The target is a hydrolase of the HAD family from bacteria of the order Alteromonadales, and the sequence used here may be a single domain of the protein. The site lies toward its C-terminal end, where helices meet a strand and neighboring loops. The binder is a nanobody of 120 residues. Every structure and binding outcome described here comes from computer prediction, and none has been measured.

Target sequence: MNLALFDFDGTITTHDTYTKFVLSHTTTFRLICGATILTPFILLYKCKLLPSSLLRILITKTAFKGVKVNTLASRAKKYANEYLPTVMRNEMVEKIKAHQKNGDRVIIVSASLSPYLVHWSSNMGVELICSELEEKDGKFTGTYVNGDCSGKRKVVNIKKHVDLSSFENIIAYGDTKEDLEMLALANIKFYRGVKM

Starting nanobody: QVQLQESGGGLVQPGGSLRLSCTASESFSGIYVVGWYRQISGKERELVARIFLEGGDTDYSDSVKGRFTITRDNTKNTVYLQMNSLKRGDTAVYYCNALVEVGDQLVDIWGQGTQVTVSS

Folding the sequences together gives this model.
Amino acid sequence: MNLALFDFDGTITTHDTYTKFVLSHTTTFRLICGATILTPFILLYKCKLLPSSLLRILITKTAFKGVKVNTLASRAKKYANEYLPTVMRNEMVEKIKAHQKNGDRVIIVSASLSPYLVHWSSNMGVELICSELEEKDGKFTGTYVNGDCSGKRKVVNIKKHVDLSSFENIIAYGDTKEDLEMLALANIKFYRGVKM
Amino acid sequence: QVQLQESGGGLVQPGGSLRLSCTASESFSGIYVVGWYRQISGKERELVARIFLEGGDTDYSDSVKGRFTITRDNTKNTVYLQMNSLKRGDTAVYYCNALVEVGDQLVDIWGQGTQVTVSS
């Protein structure tokens, strides 16, 4: 039995799904206030002084803290069912299906958010490890349950989810430097669609 | 092209120590991960230790934790594997591996391997 690990954004998709989700599922008021408050951090990020993972944490908090879970849930399901199919890489979807047909265990490992990814992963019949939003009293707290699922955090979360020694081969697919630690787990690696 | 040269293998008695060296032909710029793998006769190649050059994080297989240490020397473009408390089961060919950026792609580069034999 083999294990197949896939990053989502840029690897399976043609576009960043996190930023679009945030921008399209946040009130105009929160967008304006968030843009004003986060401008210094966005500038630091563009100057390469701020990690993308930290920027995502800040963006997610400003967008969703105090938002009712049920309000976002129906919109997130619609995003997963209607938008995500329009940005899939056909060749990567076929690779997922080929792994499934071969009896491989397929896990998506992504910094993207659980509210929409859970629906996509369920529709595909794959397991999911991602950035999970913390909930309290029916509302999002604005923080993550297990941190931003990028870089080293991907490996920590994978090892909590599976015993890597139980697989004959580990295959990993990624497209950015945030995937390096996950790619290093695998004996068969693909970076930006090219076998390493 | 980046090339990896291993050295430091040899014959050692159980409980002894060896230090393996992996020297890159170019600076570590563009090299993200350096690792040591081993192939025990009749088995598949397995991870022993690796070091992520940005940040210095390390990862070890369970079979070598507490006995082996991976370190680096950027001035010599070299990664070391200090192997202590060697056991007969550590006998293998040890390979250096690097994840290297070439253009906008990542590639695995492998050394030729060095034999480590633990025998009385």

Residues are numbered sequentially along each chain, without an antibody numbering scheme. The site's helices contribute Lys152, Val155, Lys159, Lys177, Leu180, Glu181, Leu183, Ala184 and Leu185, its strand Lys189 and Tyr191, and its loops Thr176, Arg192 and Met196. All mutations are in the nanobody's binding loops, CDR1 to CDR3. Each variant is compared with the parent, meaning the best design so far. The first parent is the starting nanobody, which has no reliable position on the target and so no contacts to report.

What happens on mutating glycine 55 to aspartate, in CDR2? Predicted binding is weaker, and the parent stays. Aspartate adds a negative charge and restricts a backbone that glycine leaves flexible, but neither design docks convincingly, so no contact explains the difference.

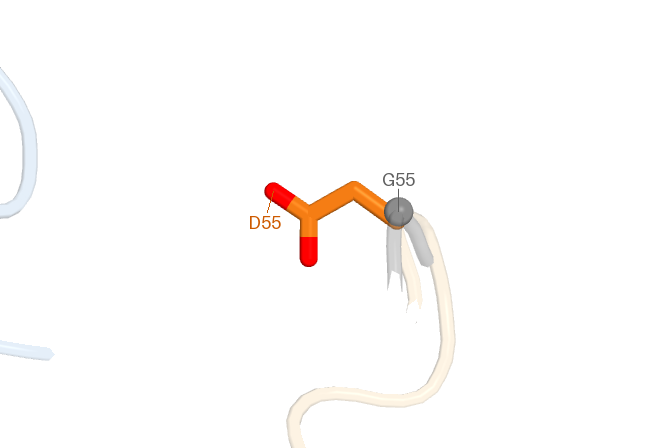
Glycine 55 to aspartate, with no target residue near enough to draw; close-ups show the old side chain in gray, the new one in orange and target residues in blue. Throughout, dashed lines are the polar contacts of just the one model drawn; only those that persist from model to model count as bonds in the text.

How does the nanobody respond to changing glutamate 101 to aspartate, in CDR3? The mutation is predicted to diminish binding and is dropped. It keeps the negative charge while shortening the side chain by one carbon. The variant's placement is as uncertain as the parent's.

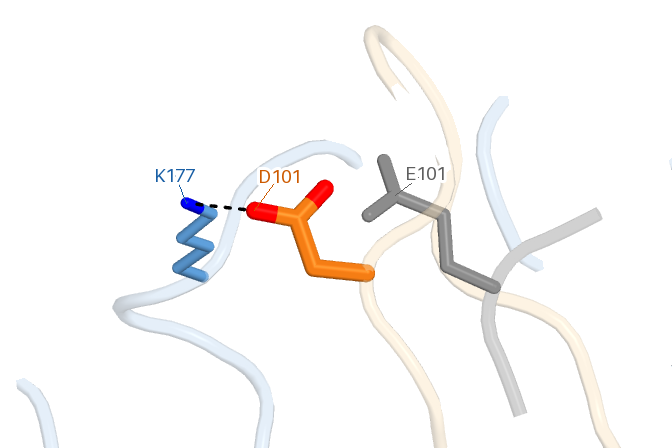
Glutamate 101 to aspartate, shown with the target's Lys177.

What about aspartate 57 to glycine, in CDR2? Predicted binding weakens. The mutation removes a charged side chain and may loosen the loop, but without a dependable complex there is no telling which change matters.

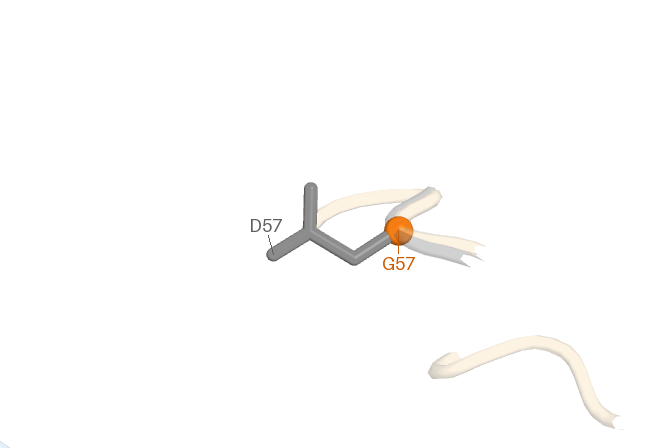
Aspartate 57 to glycine, with no target residue close enough to be drawn.

What is the effect of leucine 106 to phenylalanine, in CDR3? This variant is predicted to bind more weakly than the parent. The position stays hydrophobic, with a large, flat ring replacing a branched chain, and the nanobody still finds no settled place on the target.

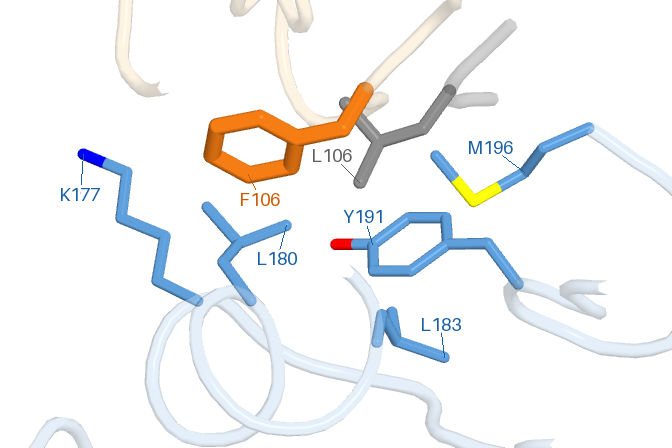
Leucine 106 to phenylalanine, shown with the target's Lys177, Leu180, Leu183, Tyr191 and Met196.

What follows from combining phenylalanine 28 to leucine and glycine 30 to aspartate in CDR1 with glycine 103 to aspartate in CDR3? Together they are predicted to diminish binding. The loops lose an aromatic ring and gain negative charge, but the docking remains uncertain and no single mutation can be blamed.

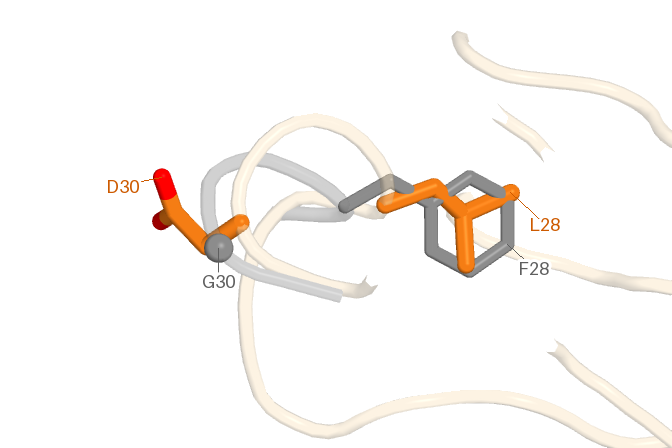
Phenylalanine 28 to leucine and glycine 30 to aspartate, with no target residue within drawing range.

How does phenylalanine 52 to leucine, in CDR2, compare? Predicted binding is weaker, so the starting nanobody remains the parent. Leucine is hydrophobic but smaller than the ring it replaces. With no trustworthy placement, the structures offer no explanation.

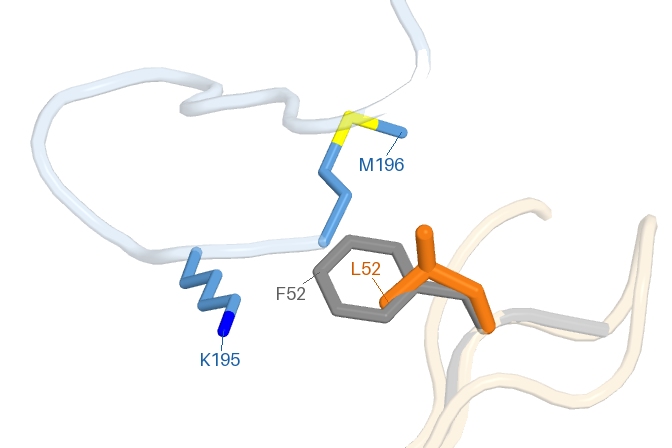
Phenylalanine 52 to leucine, shown with the target's Lys195 and Met196.

What happens with leucine 106 to methionine, in CDR3? Predicted binding is far stronger, and this variant becomes the parent. The nanobody now takes up a well-defined position, with its Met106 nestled against the target's Leu180, Tyr191 and Met196. Methionine is hydrophobic like leucine and phenylalanine, but it is unbranched and flexible. It probably fits this patch in a way that their bulkier shapes do not, which suggests that shape matters here as well as hydrophobicity.

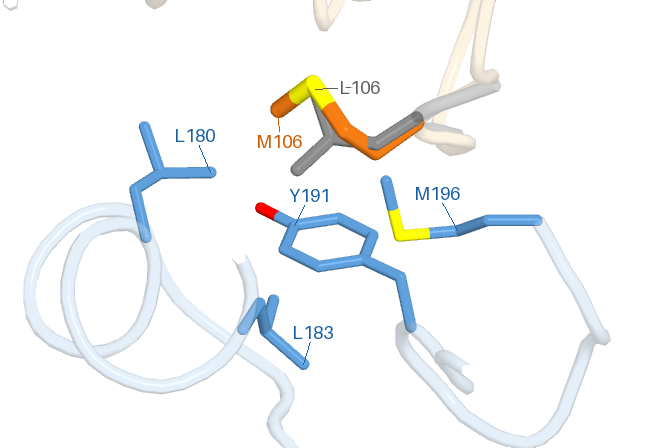
Leucine 106 to methionine, shown with the target's Leu180, Leu183, Tyr191 and Met196.

The parent's Asp108, in CDR3, forms a salt bridge with the target's Lys189. What comes of mutating aspartate 108 to methionine? Predicted binding is much weaker, and the variant is discarded. It no longer docks reliably. Methionine has no charge to offer the lysine, so the likely cause is the loss of a pairing that helps hold this arrangement together.

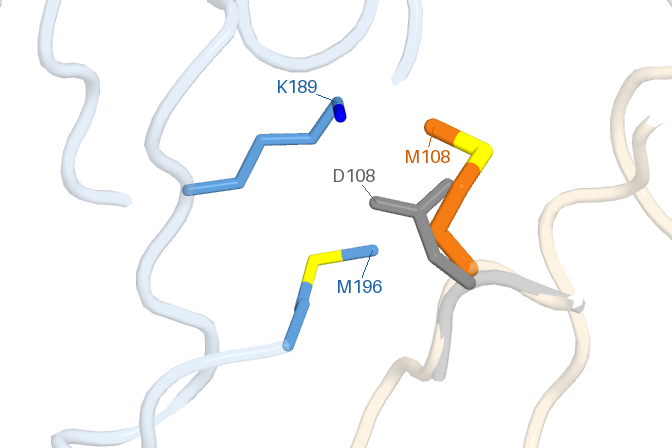
Aspartate 108 to methionine, shown with the target's Lys189 and Met196.

Nearby in CDR3, Asp104 makes a backbone hydrogen bond to the target's Arg192. What does aspartate 104 to serine do? Predicted binding is essentially unchanged, and the parent is kept. Ser104 makes the same hydrogen bond. A contact made through the backbone can survive a change of side chain, which probably explains why this charge is dispensable.

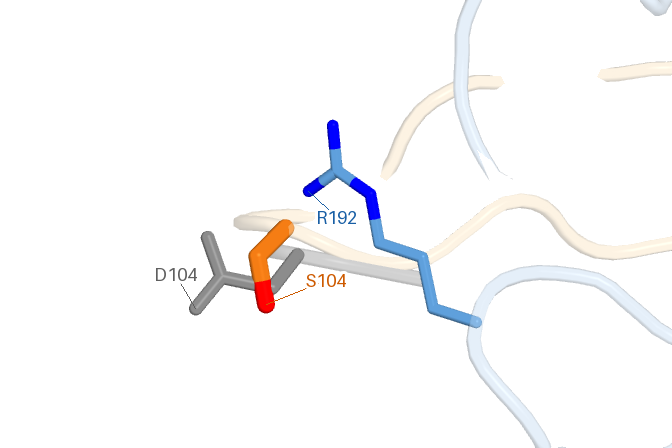
Aspartate 104 to serine, shown with the target's Arg192.

Returning to the residue paired with the target's Lys189, how does aspartate 108 to histidine fare? It is predicted to diminish binding sharply, and the complex becomes uncertain. Histidine can form hydrogen bonds but is mostly neutral at physiological pH. Since both a polar and a hydrophobic replacement do poorly, this parent seems to depend on aspartate's negative charge, and perhaps on its small size.

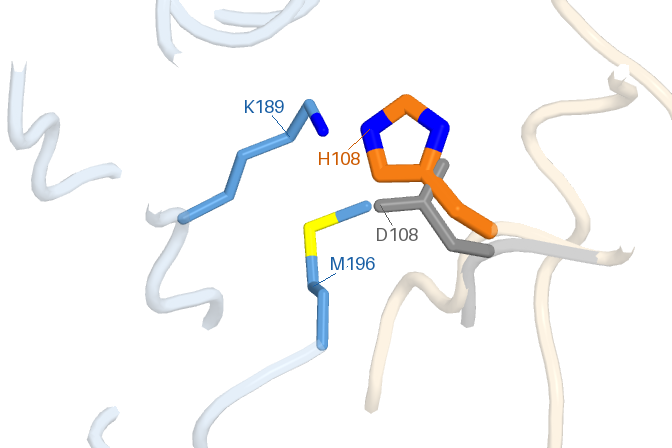
Aspartate 108 to histidine, shown with the target's Lys189 and Met196.

The parent's Glu101, in CDR3, makes a salt bridge with the target's Lys177. What is the result of glutamate 101 to asparagine? Predicted binding is far weaker, and no dependable docking remains. Asparagine is both neutral and shorter. The earlier aspartate variant kept the charge and also lost ground, though in an undocked parent, so reach may matter along with charge.

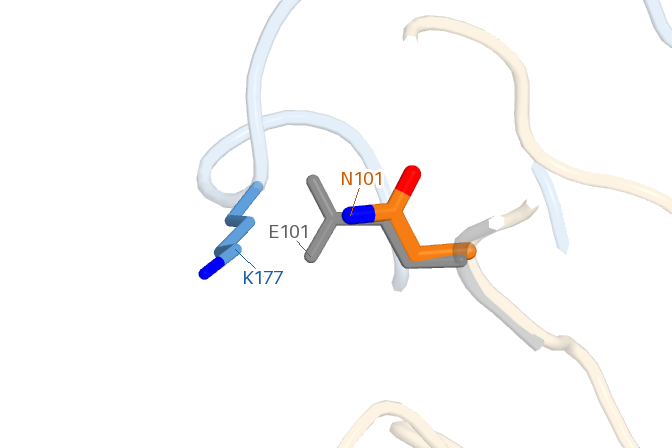
Glutamate 101 to asparagine, shown with the target's Lys177.

What if phenylalanine 52 to tyrosine and aspartate 59 to arginine in CDR2 are combined with valine 107 to aspartate in CDR3? In the parent, Phe52 rests on the target's Glu181 and Ala184, Asp59 grazes its Lys159, and Val107 just brushes its Met196. Predicted binding falls steeply, and the set is rejected. The variant has no reliable placement. Arginine could repel the target's lysine, and aspartate is a poor neighbor for methionine, but the effects of the three mutations cannot be separated.

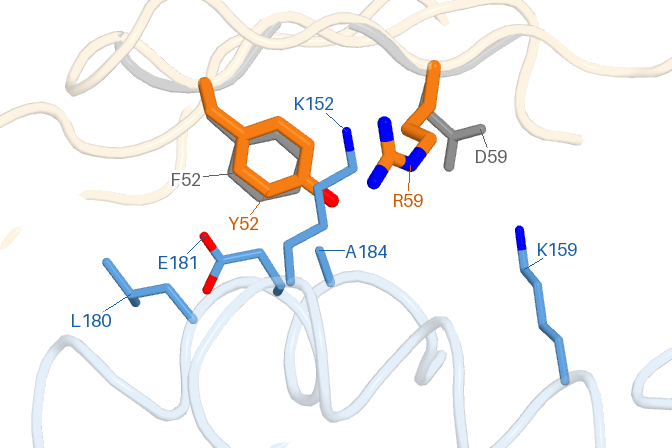
Phenylalanine 52 to tyrosine and aspartate 59 to arginine, shown with the target's Lys152, Lys159, Leu180, Glu181 and Ala184.

How about aspartate 59 to glutamine in CDR2, together with leucine 99 to asparagine and glutamine 105 to methionine in CDR3? The parent's Asp59 lies at the edge of contact with the target's Lys159, while Leu99 and Gln105 lean on the target's Met196 and Val194, respectively. The combination is predicted to diminish binding greatly, and it leaves the docking unresolved. Making position 99 polar could spoil hydrophobic packing, and neutralizing position 59 could remove an attraction to the lysine. Neither idea is tested on its own.

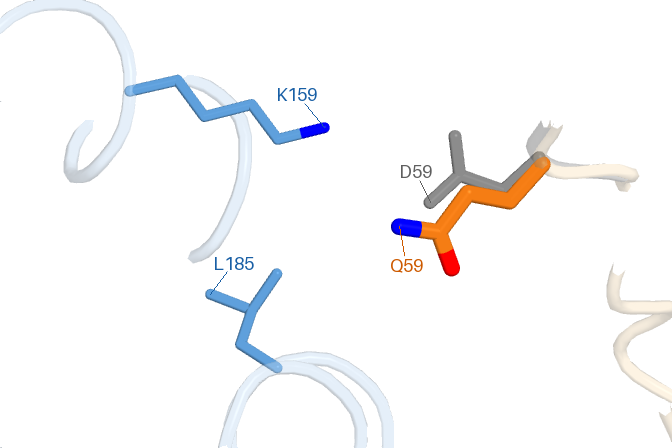
Aspartate 59 to glutamine, shown with the target's Lys159 and Leu185.

In CDR2, Arg50 lies against the target's Ala184 and hydrogen-bonds to its backbone. What does arginine 50 to glutamine bring? Predicted binding is much weaker, with no convincing complex. Glutamine can donate hydrogen bonds too, but it is shorter and uncharged, so it may be unable to reach that backbone or hold it as firmly.

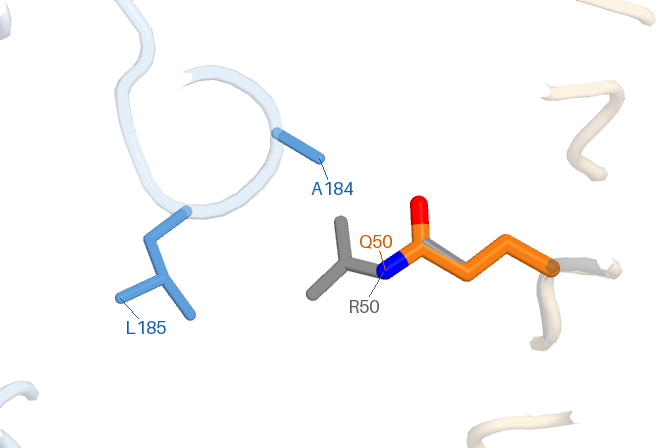
Arginine 50 to glutamine, shown with the target's Ala184 and Leu185.

At the same contact with the target's Ala184, what about arginine 50 to phenylalanine? This too is predicted to diminish binding severely, and the parent stays. The nanobody again loses its defined position. The ring offers packing surface but no hydrogen bond donor. Taken together, the two replacements suggest that the position needs arginine's combination of length and a charged, hydrogen-bonding tip.

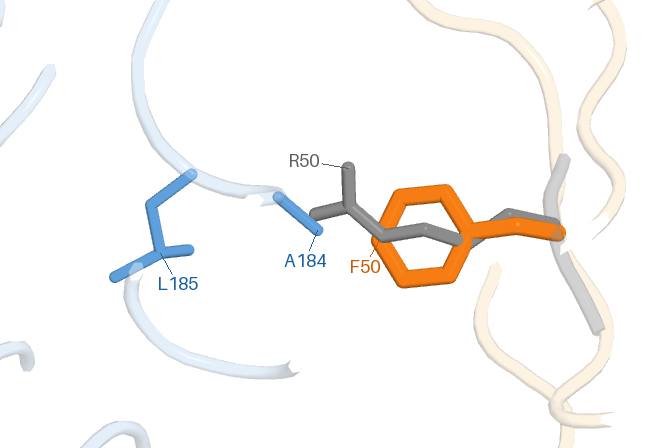
Arginine 50 to phenylalanine, shown with the target's Ala184 and Leu185.

What happens when tyrosine 32 to alanine in CDR1, phenylalanine 52 to tyrosine in CDR2 and valine 100 to glycine in CDR3 are made together? The parent's Tyr32 lies on the target's Lys177 and Leu180, Phe52 sits on its Glu181 and Ala184, and Val100 has no lasting contact. Predicted binding is stronger, and all three mutations pass into the new parent.

The nanobody shifts on the target. Ala32 keeps contact with the target's Leu180, Gly100 skims the same leucine, and Tyr52 now packs against the target's Val155 and Glu181. The nanobody's Val33 gains contact with Glu181 and Ala184, and its Arg50 moves its packing from Ala184 to Leu185. Meanwhile, its Leu99 leaves the target's Met196 and its Gln105 leaves Val194. Smaller residues at 32 and 100 may let the loops settle differently against the helix, but no mutation can be credited alone. Tyr52 also appeared in a rejected set, so a group's outcome is a poor guide to any one member.

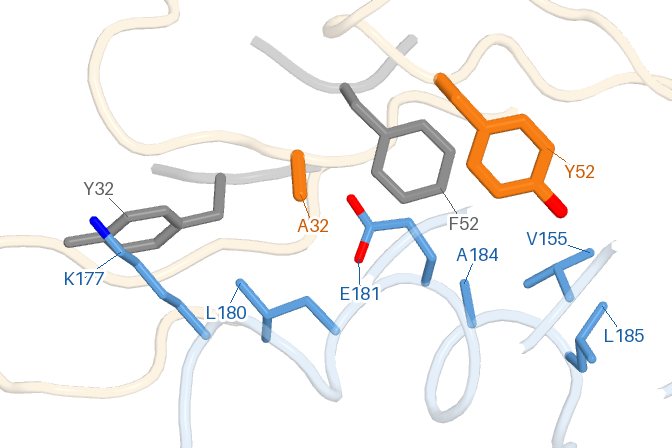
Phenylalanine 52 to tyrosine and tyrosine 32 to alanine, shown with the target's Val155, Lys177, Leu180, Glu181, Ala184 and Leu185.

In this parent, Gly55 of CDR2 only grazes the target's Lys152. What does glycine 55 to aspartate do here? It is predicted to boost binding greatly, and the variant becomes the parent. Asp55 packs against Lys152 and forms a salt bridge with it, and the nanobody's Tyr52 now touches that lysine as well. The same mutation weakened predicted binding in the starting nanobody. The likely difference is that the loop now sits beside a positive partner, so the added charge has something to pair with.

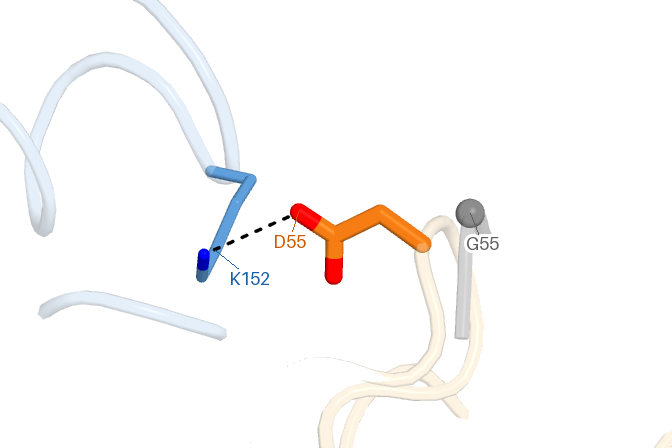
Glycine 55 to aspartate, shown with the target's Lys152.

In CDR3, Glu101 now lies along the target's Lys177, hydrogen-bonds to its Tyr191 and forms a salt bridge with its Arg192. What is the effect of glutamate 101 to leucine? Predicted binding is weaker, and the parent is retained. Leu101 packs against Lys177 and Tyr191, but the hydrogen bond and salt bridge are gone, and the nanobody's Met106 loses contact with the target's Leu183. Hydrophobic packing apparently cannot make up for a carboxylate in this basic, polar setting.

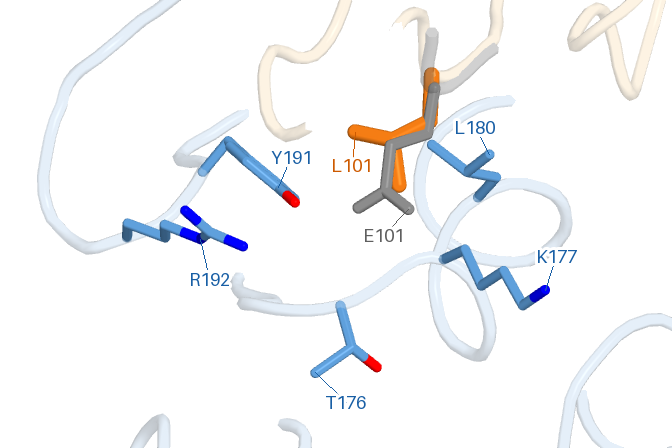
Glutamate 101 to leucine, shown with the target's Thr176, Lys177, Leu180, Tyr191 and Arg192.

The best design overall carries five mutations: tyrosine 32 to alanine, phenylalanine 52 to tyrosine, glycine 55 to aspartate, valine 100 to glycine and leucine 106 to methionine. Its predicted binding is far stronger than that of the starting nanobody, and its interface is modelled with confidence.

Best design: QVQLQESGGGLVQPGGSLRLSCTASESFSGIAVVGWYRQISGKERELVARIYLEDGDTDYSDSVKGRFTITRDNTKNTVYLQMNSLKRGDTAVYYCNALGEVGDQMVDIWGQGTQVTVSS

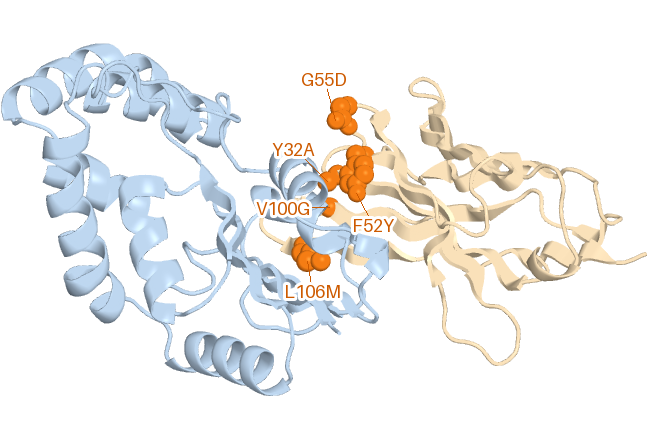
The whole final complex, with the target in pale blue, the nanobody in pale orange and the side chains that differ from the start as orange spheres.

For this target, the predictions favor a well-fitted hydrophobic center flanked by acidic side chains. At the center, the nanobody's flexible Met106 lies against the target's Leu180, Leu183, Tyr191 and Met196, while its Leu99 covers Leu180, Leu183 and Ala184. The nanobody's Ala32 and Val33 add compact packing on the same helix, and its Tyr52 spans the target's Lys152, Val155 and Glu181. Small residues at 32 and 100 and tyrosine at 52 are supported only as a group. Position 50 favors arginine, which hydrogen-bonds to the backbone of the target's Ala184 and rests on its Leu185.

Around that center, the target's basic residues call for carboxylates within reach. The nanobody's Asp55 and Asp57 pair with Lys152, its Asp59 with Lys159, and its Glu101 with Arg192 while also bonding to Tyr191. Asp108 is worth keeping, although its salt bridge to the target's Lys189 belongs to an earlier parent and is not among the final contacts. Position 104, which binds through its backbone, tolerated serine in that earlier parent.

The predictions argue against leucine or phenylalanine at 106, a shorter or neutral residue at 101, methionine or histidine at 108, and glutamine or phenylalanine at 50. They also give no support to adding negative charge indiscriminately: the nanobody's Glu54 already sits close to the target's like-charged Glu181, and aspartate at 55 is favored only once the loop lies beside a lysine.